Minibinder variants against a Bacillaceae DUF3889 domain-containing protein

Target sequence, possibly one domain of the protein: MSCFLIAGILAGIAEPRLVYSAHQQEPAYAKWSRIAIQEVKRKYPDAKLLDYKHIGREKVDAELAAEKFKLWVRQGSREFGLFVTVEFNEKTQKVKSIHFKESES

Starting binder, 76 residues: QPPKDGFLSTSFVDLLEQFLSVAKSRERRLKYIDVFNEAYDEYNRNPEPDEEKIFEKFLRKMDKLYEEFLREDAAQ

Predicted structure:
């Protein structure tokens, strides 16, 4: 937890295109972020993304991990949060399941 | 060459996360996300999208927003 805040503050001086051009390695959660957004767009095809946050990773058991995200979306006249959990096998790096939970706040 | 999977590459999402990590307000995050939504919509309405060109436009718009926010911060 503390590392995220400190790293964010230190990196706040760098221009975003320097991060892009110097980014030779994707963060470990980057492909799971893409999967989460893609699956929200598939389940809610007319929804627009309003905000996005990577919550973190947790270990489910000896073989499985979960990446957790919070998205905020607008679907028609509704604006609501979506907790997205992507469960995957750490060894094979394949998705096992994707779970959504709507949040009012 | 492998076919595209029908969604923007990981590079768009990774870059979005980078800009969101330095955004100082929800309003600024929404502006970055609007640019991402534009890229997503452009990609999906084209049957054969030019992803490299869409990414260049996306990056240019994100950089422009970032520079505007820096100017706002300097004026405060």
């Amino acid at each position: 937890m503390s590392c995220f805040l400190i790293a964010g503050i230190l990196a706040g001086i760098a221009e975003p295109r320097l991060v892009y051009s110097a980014h030779q390695q994707e963060p470990a959660y980057a492909k799971w972020s893409r999967i989460a957004i893609q699956e929200v767009k598939r389940k809610y095809p007319d929804a627009k993304l309003l905000d996005y946050k990577h919550i973190g990773r947790e270990k489910v058991d000896a073989e499985l991990a979960a990446e957790k995200f919070k998205l905020w979306v607008r679907q028609g006249s509704r604006e609501f949060g979506l907790f997205v959990t992507v469960e995957f096998n750490e060894k094979t790096q394949k998705v096992k399941s994707i779970h959504f939970k709507e949040s009012e706040s | 060459q492998p076919p595209k999977d029908g969604f923007l590459s990981t590079s768009f999402v990774d870059l979005l996360e980078q800009f969101l990590s330095v955004a100082k307000s929800r309003e600024r995050r929404l502006k970055y996300i609007d640019v991402f939504n534009e890229a997503y919509d452009e990609y999906n309405r084209n049957p054969e999208p030019d992803e490299e060109k869409i990414f260049e436009k996306f990056l240019r718009k994100m950089d422009k927003l970032y520079e505007e926010f820096l100017r706002e911060d300097a004026a405060q």

The site spanned a target helix from Tyr29 to Lys41, a strand from Lys48 to His54, and a loop carrying Arg17 and Tyr20. The binder met it with an N-terminal loop and three helices. All structures here were computed, as were the binding outcomes drawn from them; nothing was measured.

1. S9E+L59D changed binder loop residue Ser9, which grazed target Arg34, and Leu59 in helix 3, which rested on target Tyr20. The variant was predicted to bind less tightly than the start, which remained the running best. It could not be placed reliably on the target. A carboxylate may have been a poor partner for the aromatic ring, but neither mutation was tested alone.

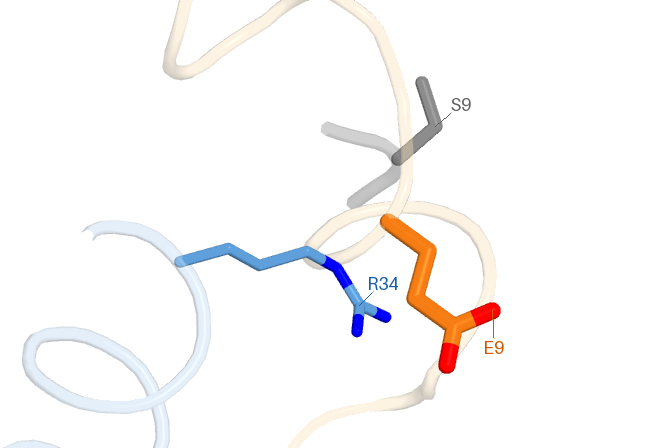
S9E laid onto the earlier pose near target Arg34, with the old side chain gray, the new one orange and target residues blue. The close-ups each come from a single predicted structure, whose polar contacts are dashed; only those that persist from model to model count as bonds in the text.

2. T10F replaced a helix 1 threonine that lay against target Ala30. With this mutation the modelled complex was less stable, and the start was retained. No dependable pose emerged; the ring was perhaps too bulky to fit beside the target helix.

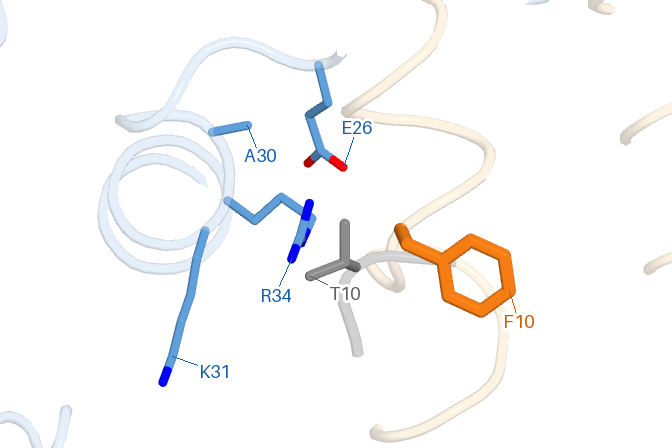
T10F with target Glu26, Ala30, Lys31 and Arg34.

3. F19Y+I33M altered Phe19 in binder helix 1, which had no consistent target contact, and Ile33 in helix 2, which covered target Leu49, Leu50 and Asp51. The variant brought a large gain in predicted affinity and became the running best. The pose shifted, Tyr19 met target Leu18, and Met33 added target Tyr52 to the three strand contacts. The longer, flexible methionine plausibly followed the strand better, though this step did not separate the mutations.

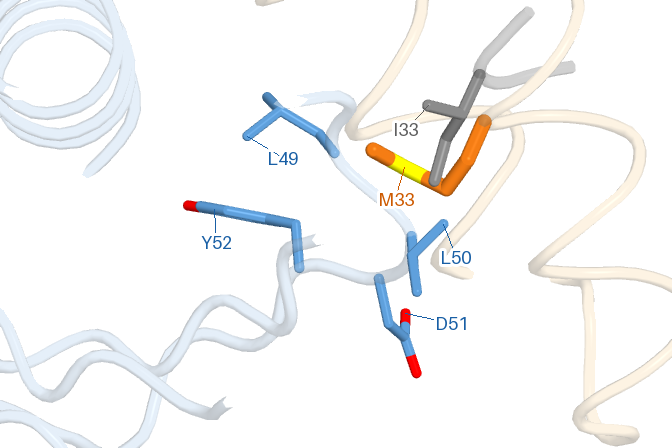
I33M with target Leu49, Leu50, Asp51 and Tyr52.

4. L8R+L15A replaced binder loop residue Leu8, which had a backbone hydrogen bond to target Arg34, and Leu15 in helix 1, by then without a steady partner. Against the running best, the pair won on predicted binding and was carried forward. Arg8 only brushed Arg34, while Ala15 settled against target Tyr20 and binder Tyr19 reached target Val19. The smaller alanine may have let the target loop approach, but its share was not isolated.

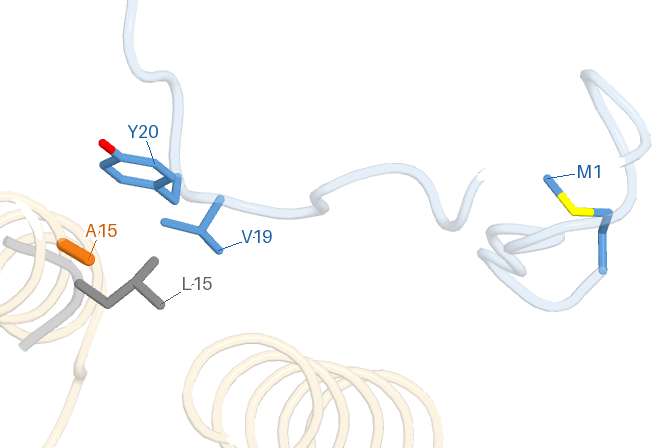
L15A with target Met1, Val19 and Tyr20.

5. D14V changed a helix 1 aspartate that lay against target Tyr20. Once it was made, the computed interaction was strengthened, giving a new running best. Val14 contacted target Glu26, and binder Thr10 gained target Lys31. Removing a negative charge near Glu26 while keeping a side chain able to pack probably helped.

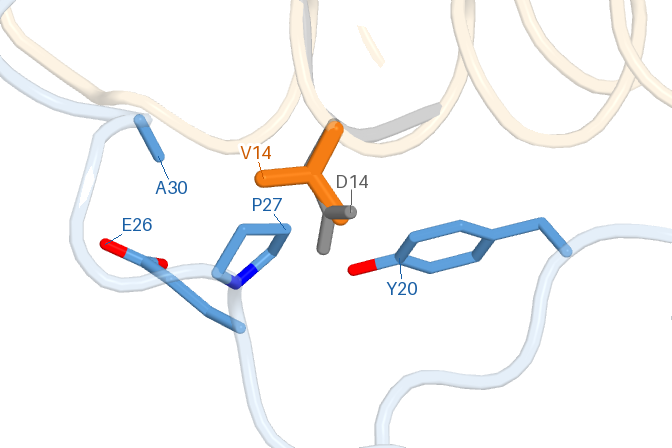
D14V with target Tyr20, Glu26, Pro27 and Ala30.

6. Y19F removed the hydroxyl from binder Tyr19, which touched target Val19 and Tyr20. The variant showed no real gain or loss in predicted binding, so tyrosine stayed. Phe19 kept only the Val19 contact. The hydroxyl seemed dispensable, pointing to Met33 as the likelier source of the gain in step 3.

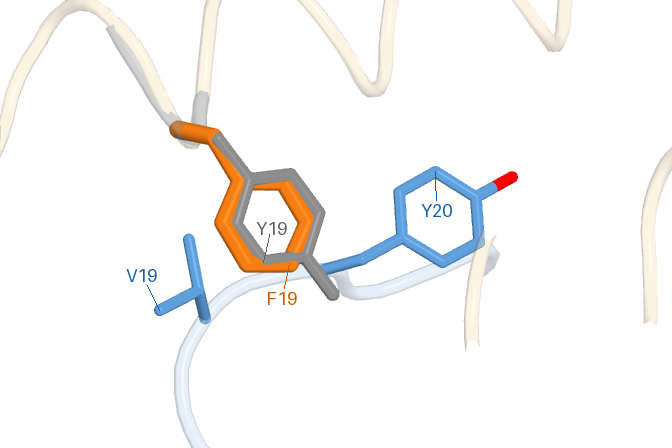
Y19F with target Val19 and Tyr20.

7. V13I+E17D altered two helix 1 residues: Val13 sat against target Ser33 and Arg34, and Glu17 hydrogen-bonded to target Tyr29 and Tyr52. The variant was predicted to bind less tightly than the running best and was dropped. Ile13 added target Ile37, but Asp17 lost the hydrogen bond to Tyr52. Aspartate, one methylene shorter, apparently could not bridge both tyrosines, although the larger Ile13 may also have contributed.

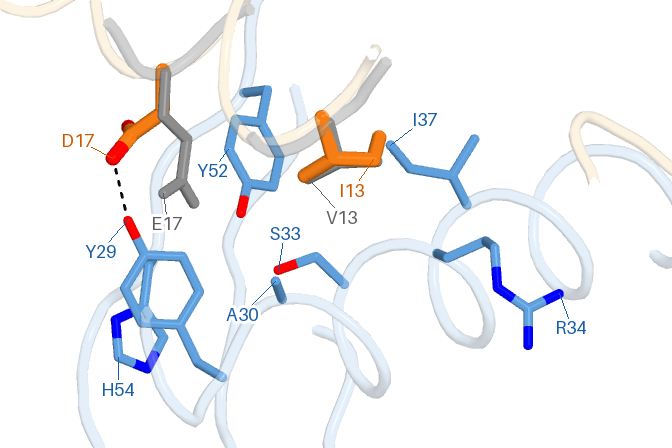
V13I+E17D with target Tyr29, Ser33, Arg34, Ile37 and Tyr52.

8. D5E+T10D changed binder loop residue Asp5, which touched target Gln38, and binder Thr10, which hydrogen-bonded to target Glu26 and contacted Ala30 and Lys31. With both, the modelled complex was about as stable as before, and neither was kept. Glu5 made a backbone hydrogen bond to Gln38. Asp10 formed a salt bridge with target Arg34 but sat close to Glu26, so attraction and repulsion may have cancelled.

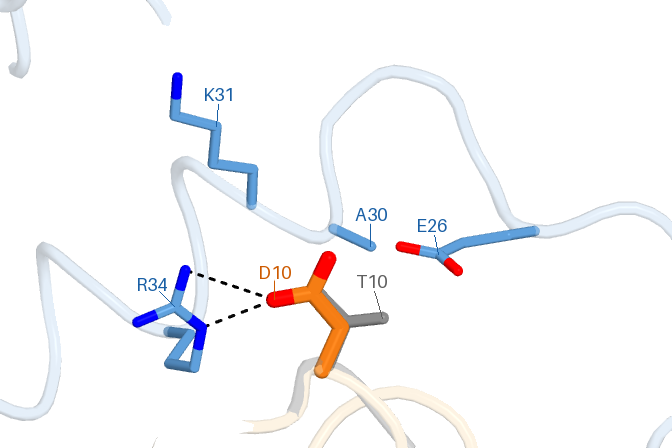
T10D with target Glu26, Ala30, Lys31 and Arg34.

9. T10N put an amide in place of the same binder threonine, beside target Glu26, Ala30 and Lys31. Predicted affinity was roughly level, and threonine remained. Asn10 hydrogen-bonded to target Glu26 and Arg34, while binder Phe7 lost its backbone bond to Arg34, possibly an even trade.

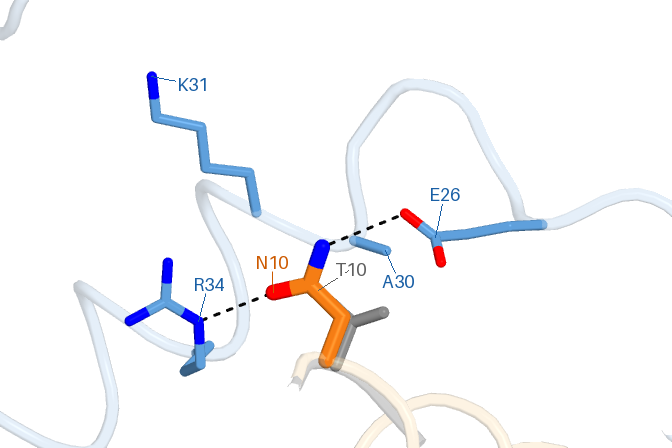
T10N with target Glu26, Ala30, Lys31 and Arg34.

10. Y19L+N37V replaced binder Tyr19, which lay on target Val19 and Tyr20, and Asn37 in helix 2, which hydrogen-bonded to the backbone of target Leu49. Against the running best, the pair lost heavily on predicted binding and was discarded. The pose shifted, Leu19 found no steady partner, and Val37 touched Leu49 without bonding to it. Losing the ring, the amide that held the strand, or both could explain the fall.

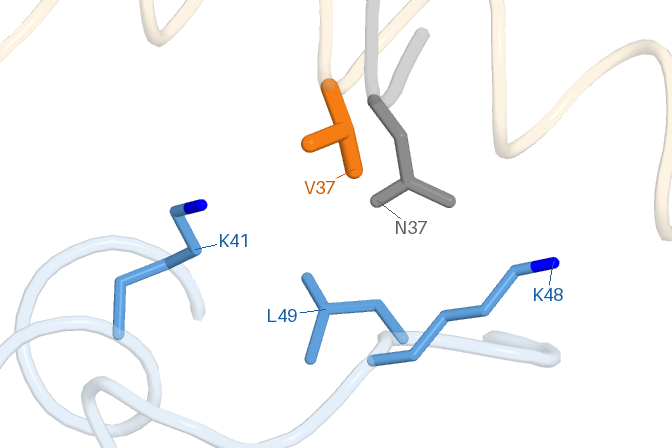
N37V with target Lys41, Lys48 and Leu49.

11. F55V shortened a helix 3 residue that rested against target Tyr20. Once it was made, the computed interaction was undermined, so phenylalanine stayed. Val55 had no lasting target contact, and binder Gln18 and Val22 stopped packing against target Tyr20 and Val19, respectively. The large ring probably helped seat that whole stretch of loop.

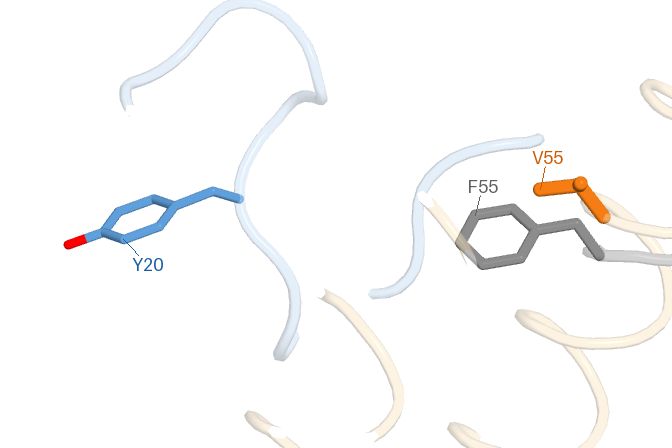
F55V with target Tyr20.

12. M33I+D63N reverted binder Met33, which spanned target Leu49 to Tyr52, and changed Asp63 in helix 3, which touched target Leu18. The variant was dropped, with worse predicted binding. Ile33 fell short of Tyr52, and Asn63 contacted target Pro16 instead of Leu18. This agreed with step 3 in favoring methionine's reach, though again a second mutation was present.

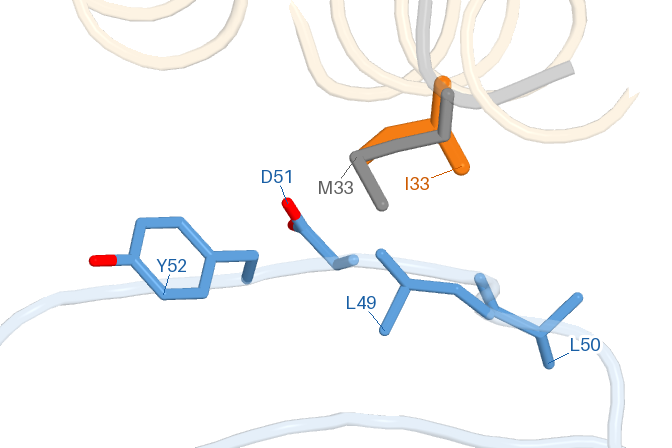
M33I with target Leu49, Leu50, Asp51 and Tyr52.

13. R8K+E67T changed binder Arg8, which grazed target Arg34, and Glu67 in helix 3, which had no regular partner. The variant was predicted to bind about as tightly as the running best and was not adopted. Lys8 likewise grazed Arg34, and Thr67 just reached target Leu18, suggesting that both positions were peripheral.

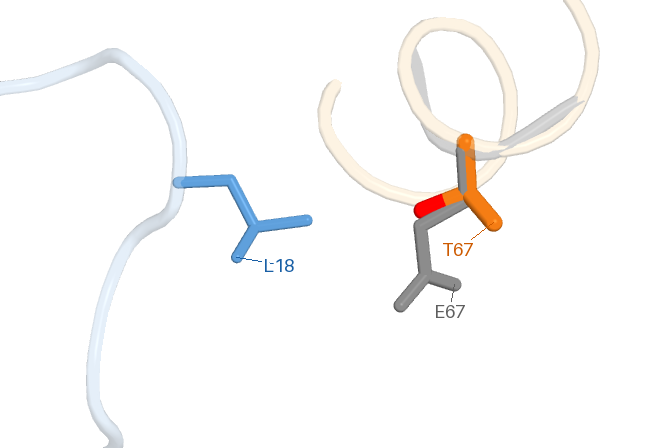
E67T with target Leu18.

14. D5E, now alone, lengthened the binder loop aspartate that lay against target Gln38. The complex was expected to be about as stable as before, and aspartate was retained. Glu5 made only faint contact with Gln38, so close packing there probably mattered little.

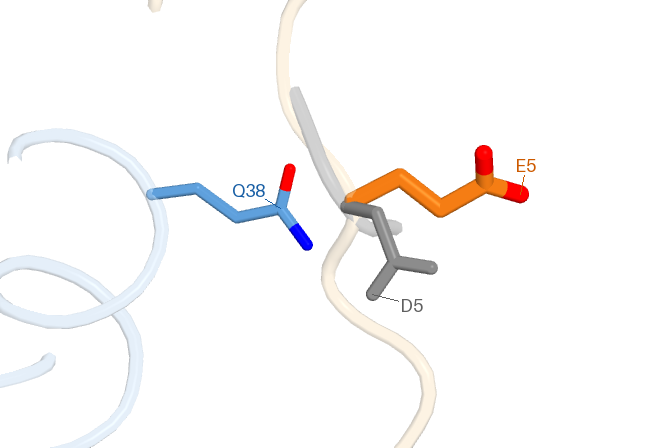
D5E with target Gln38.

15. V14G removed the helix 1 side chain that rested on target Glu26. The result was a loss of predicted affinity, and valine stayed. Gly14 scarcely reached target Tyr20, and binder Thr10 lost target Lys31. Since glycine is also uncharged, valine's advantage over it likely came from packing or from glycine's tendency to loosen a helix.

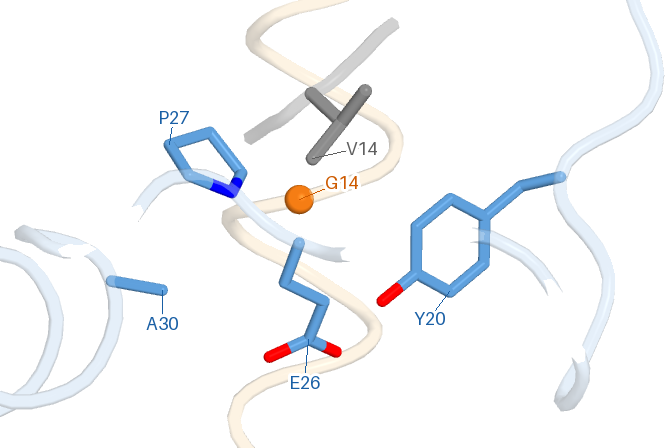
V14G with target Tyr20, Glu26, Pro27 and Ala30.

16. A15K+R60K altered binder Ala15, which touched target Tyr20, and Arg60 in helix 3, which made no steady target contact. Against the running best, the pair roughly tied on predicted binding and was not kept. Neither lysine engaged the target consistently, and binder Gln18, Tyr19 and Val22 lost some packing on the target loop. The contacts did not explain why this cost so little.

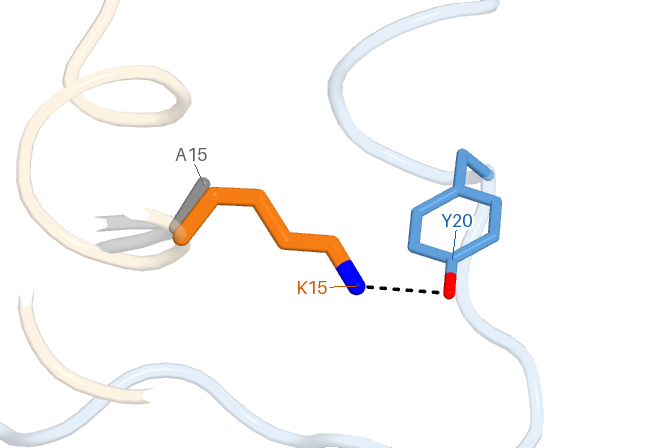
A15K near target Tyr20, with the old binder laid onto the new pose.

17. Y40K+D63E replaced Tyr40 in binder helix 2, which lay along target Lys41, and binder Asp63, which touched target Leu18. Once both were made, the modelled interaction was weakened, and they were rejected. Lys40 only brushed target Leu49, Glu63 skimmed target Pro16 to Leu18, and binder Met33, Phe36 and Asn37 each lost some strand packing. Swapping a ring for a positive charge near Lys41 may have unsettled helix 2, though an effect of Glu63 could not be excluded.

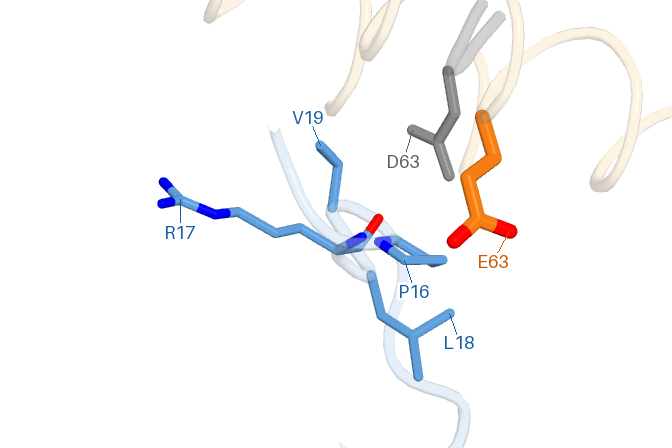
D63E with target Pro16, Arg17, Leu18 and Val19.

The best design overall came from step 5. It carried L8R+D14V+L15A+F19Y+I33M, had a confidently modelled interface and was predicted to bind far better than the start.

Final binder: QPPKDGFRSTSFVVALEQYLSVAKSRERRLKYMDVFNEAYDEYNRNPEPDEEKIFEKFLRKMDKLYEEFLREDAAQ

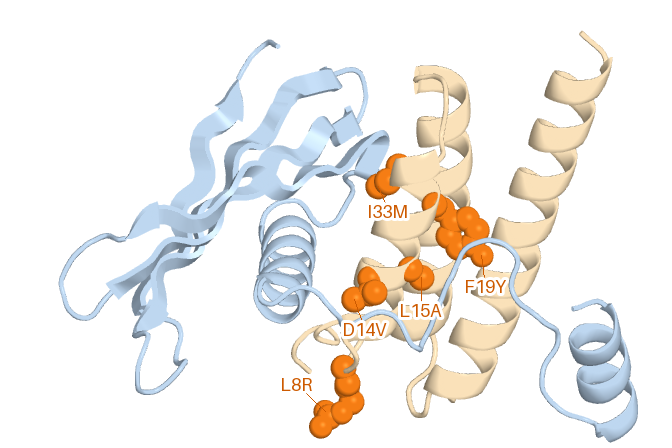
The final complex, with the target pale blue, the binder pale orange and side chains that differ from the start as orange spheres.

Along the target strand and helix, the predictions favored a binder with a long, flexible methionine at 33, an amide at 37 to bond with the target Leu49 backbone, glutamate at 17 to bridge target Tyr29 and Tyr52, and tyrosine at 40 beside target Lys41. Each of those preferences rested on paired mutations. Single mutations gave firmer support to a compact nonpolar valine at 14, next to target Glu26, and a large ring at 55, against target Tyr20. Either tyrosine or phenylalanine served at binder position 19, small polar residues suited 10, and positions 5, 8, 60 and 67 appeared tolerant.

The predictions disfavored a bulky ring at binder position 10, aspartate or glycine at 14, and a small side chain at 55. Less certainly, they also argued against leucine at 19, valine at 37, a shorter acid at 17, and a charge at 40 or 59.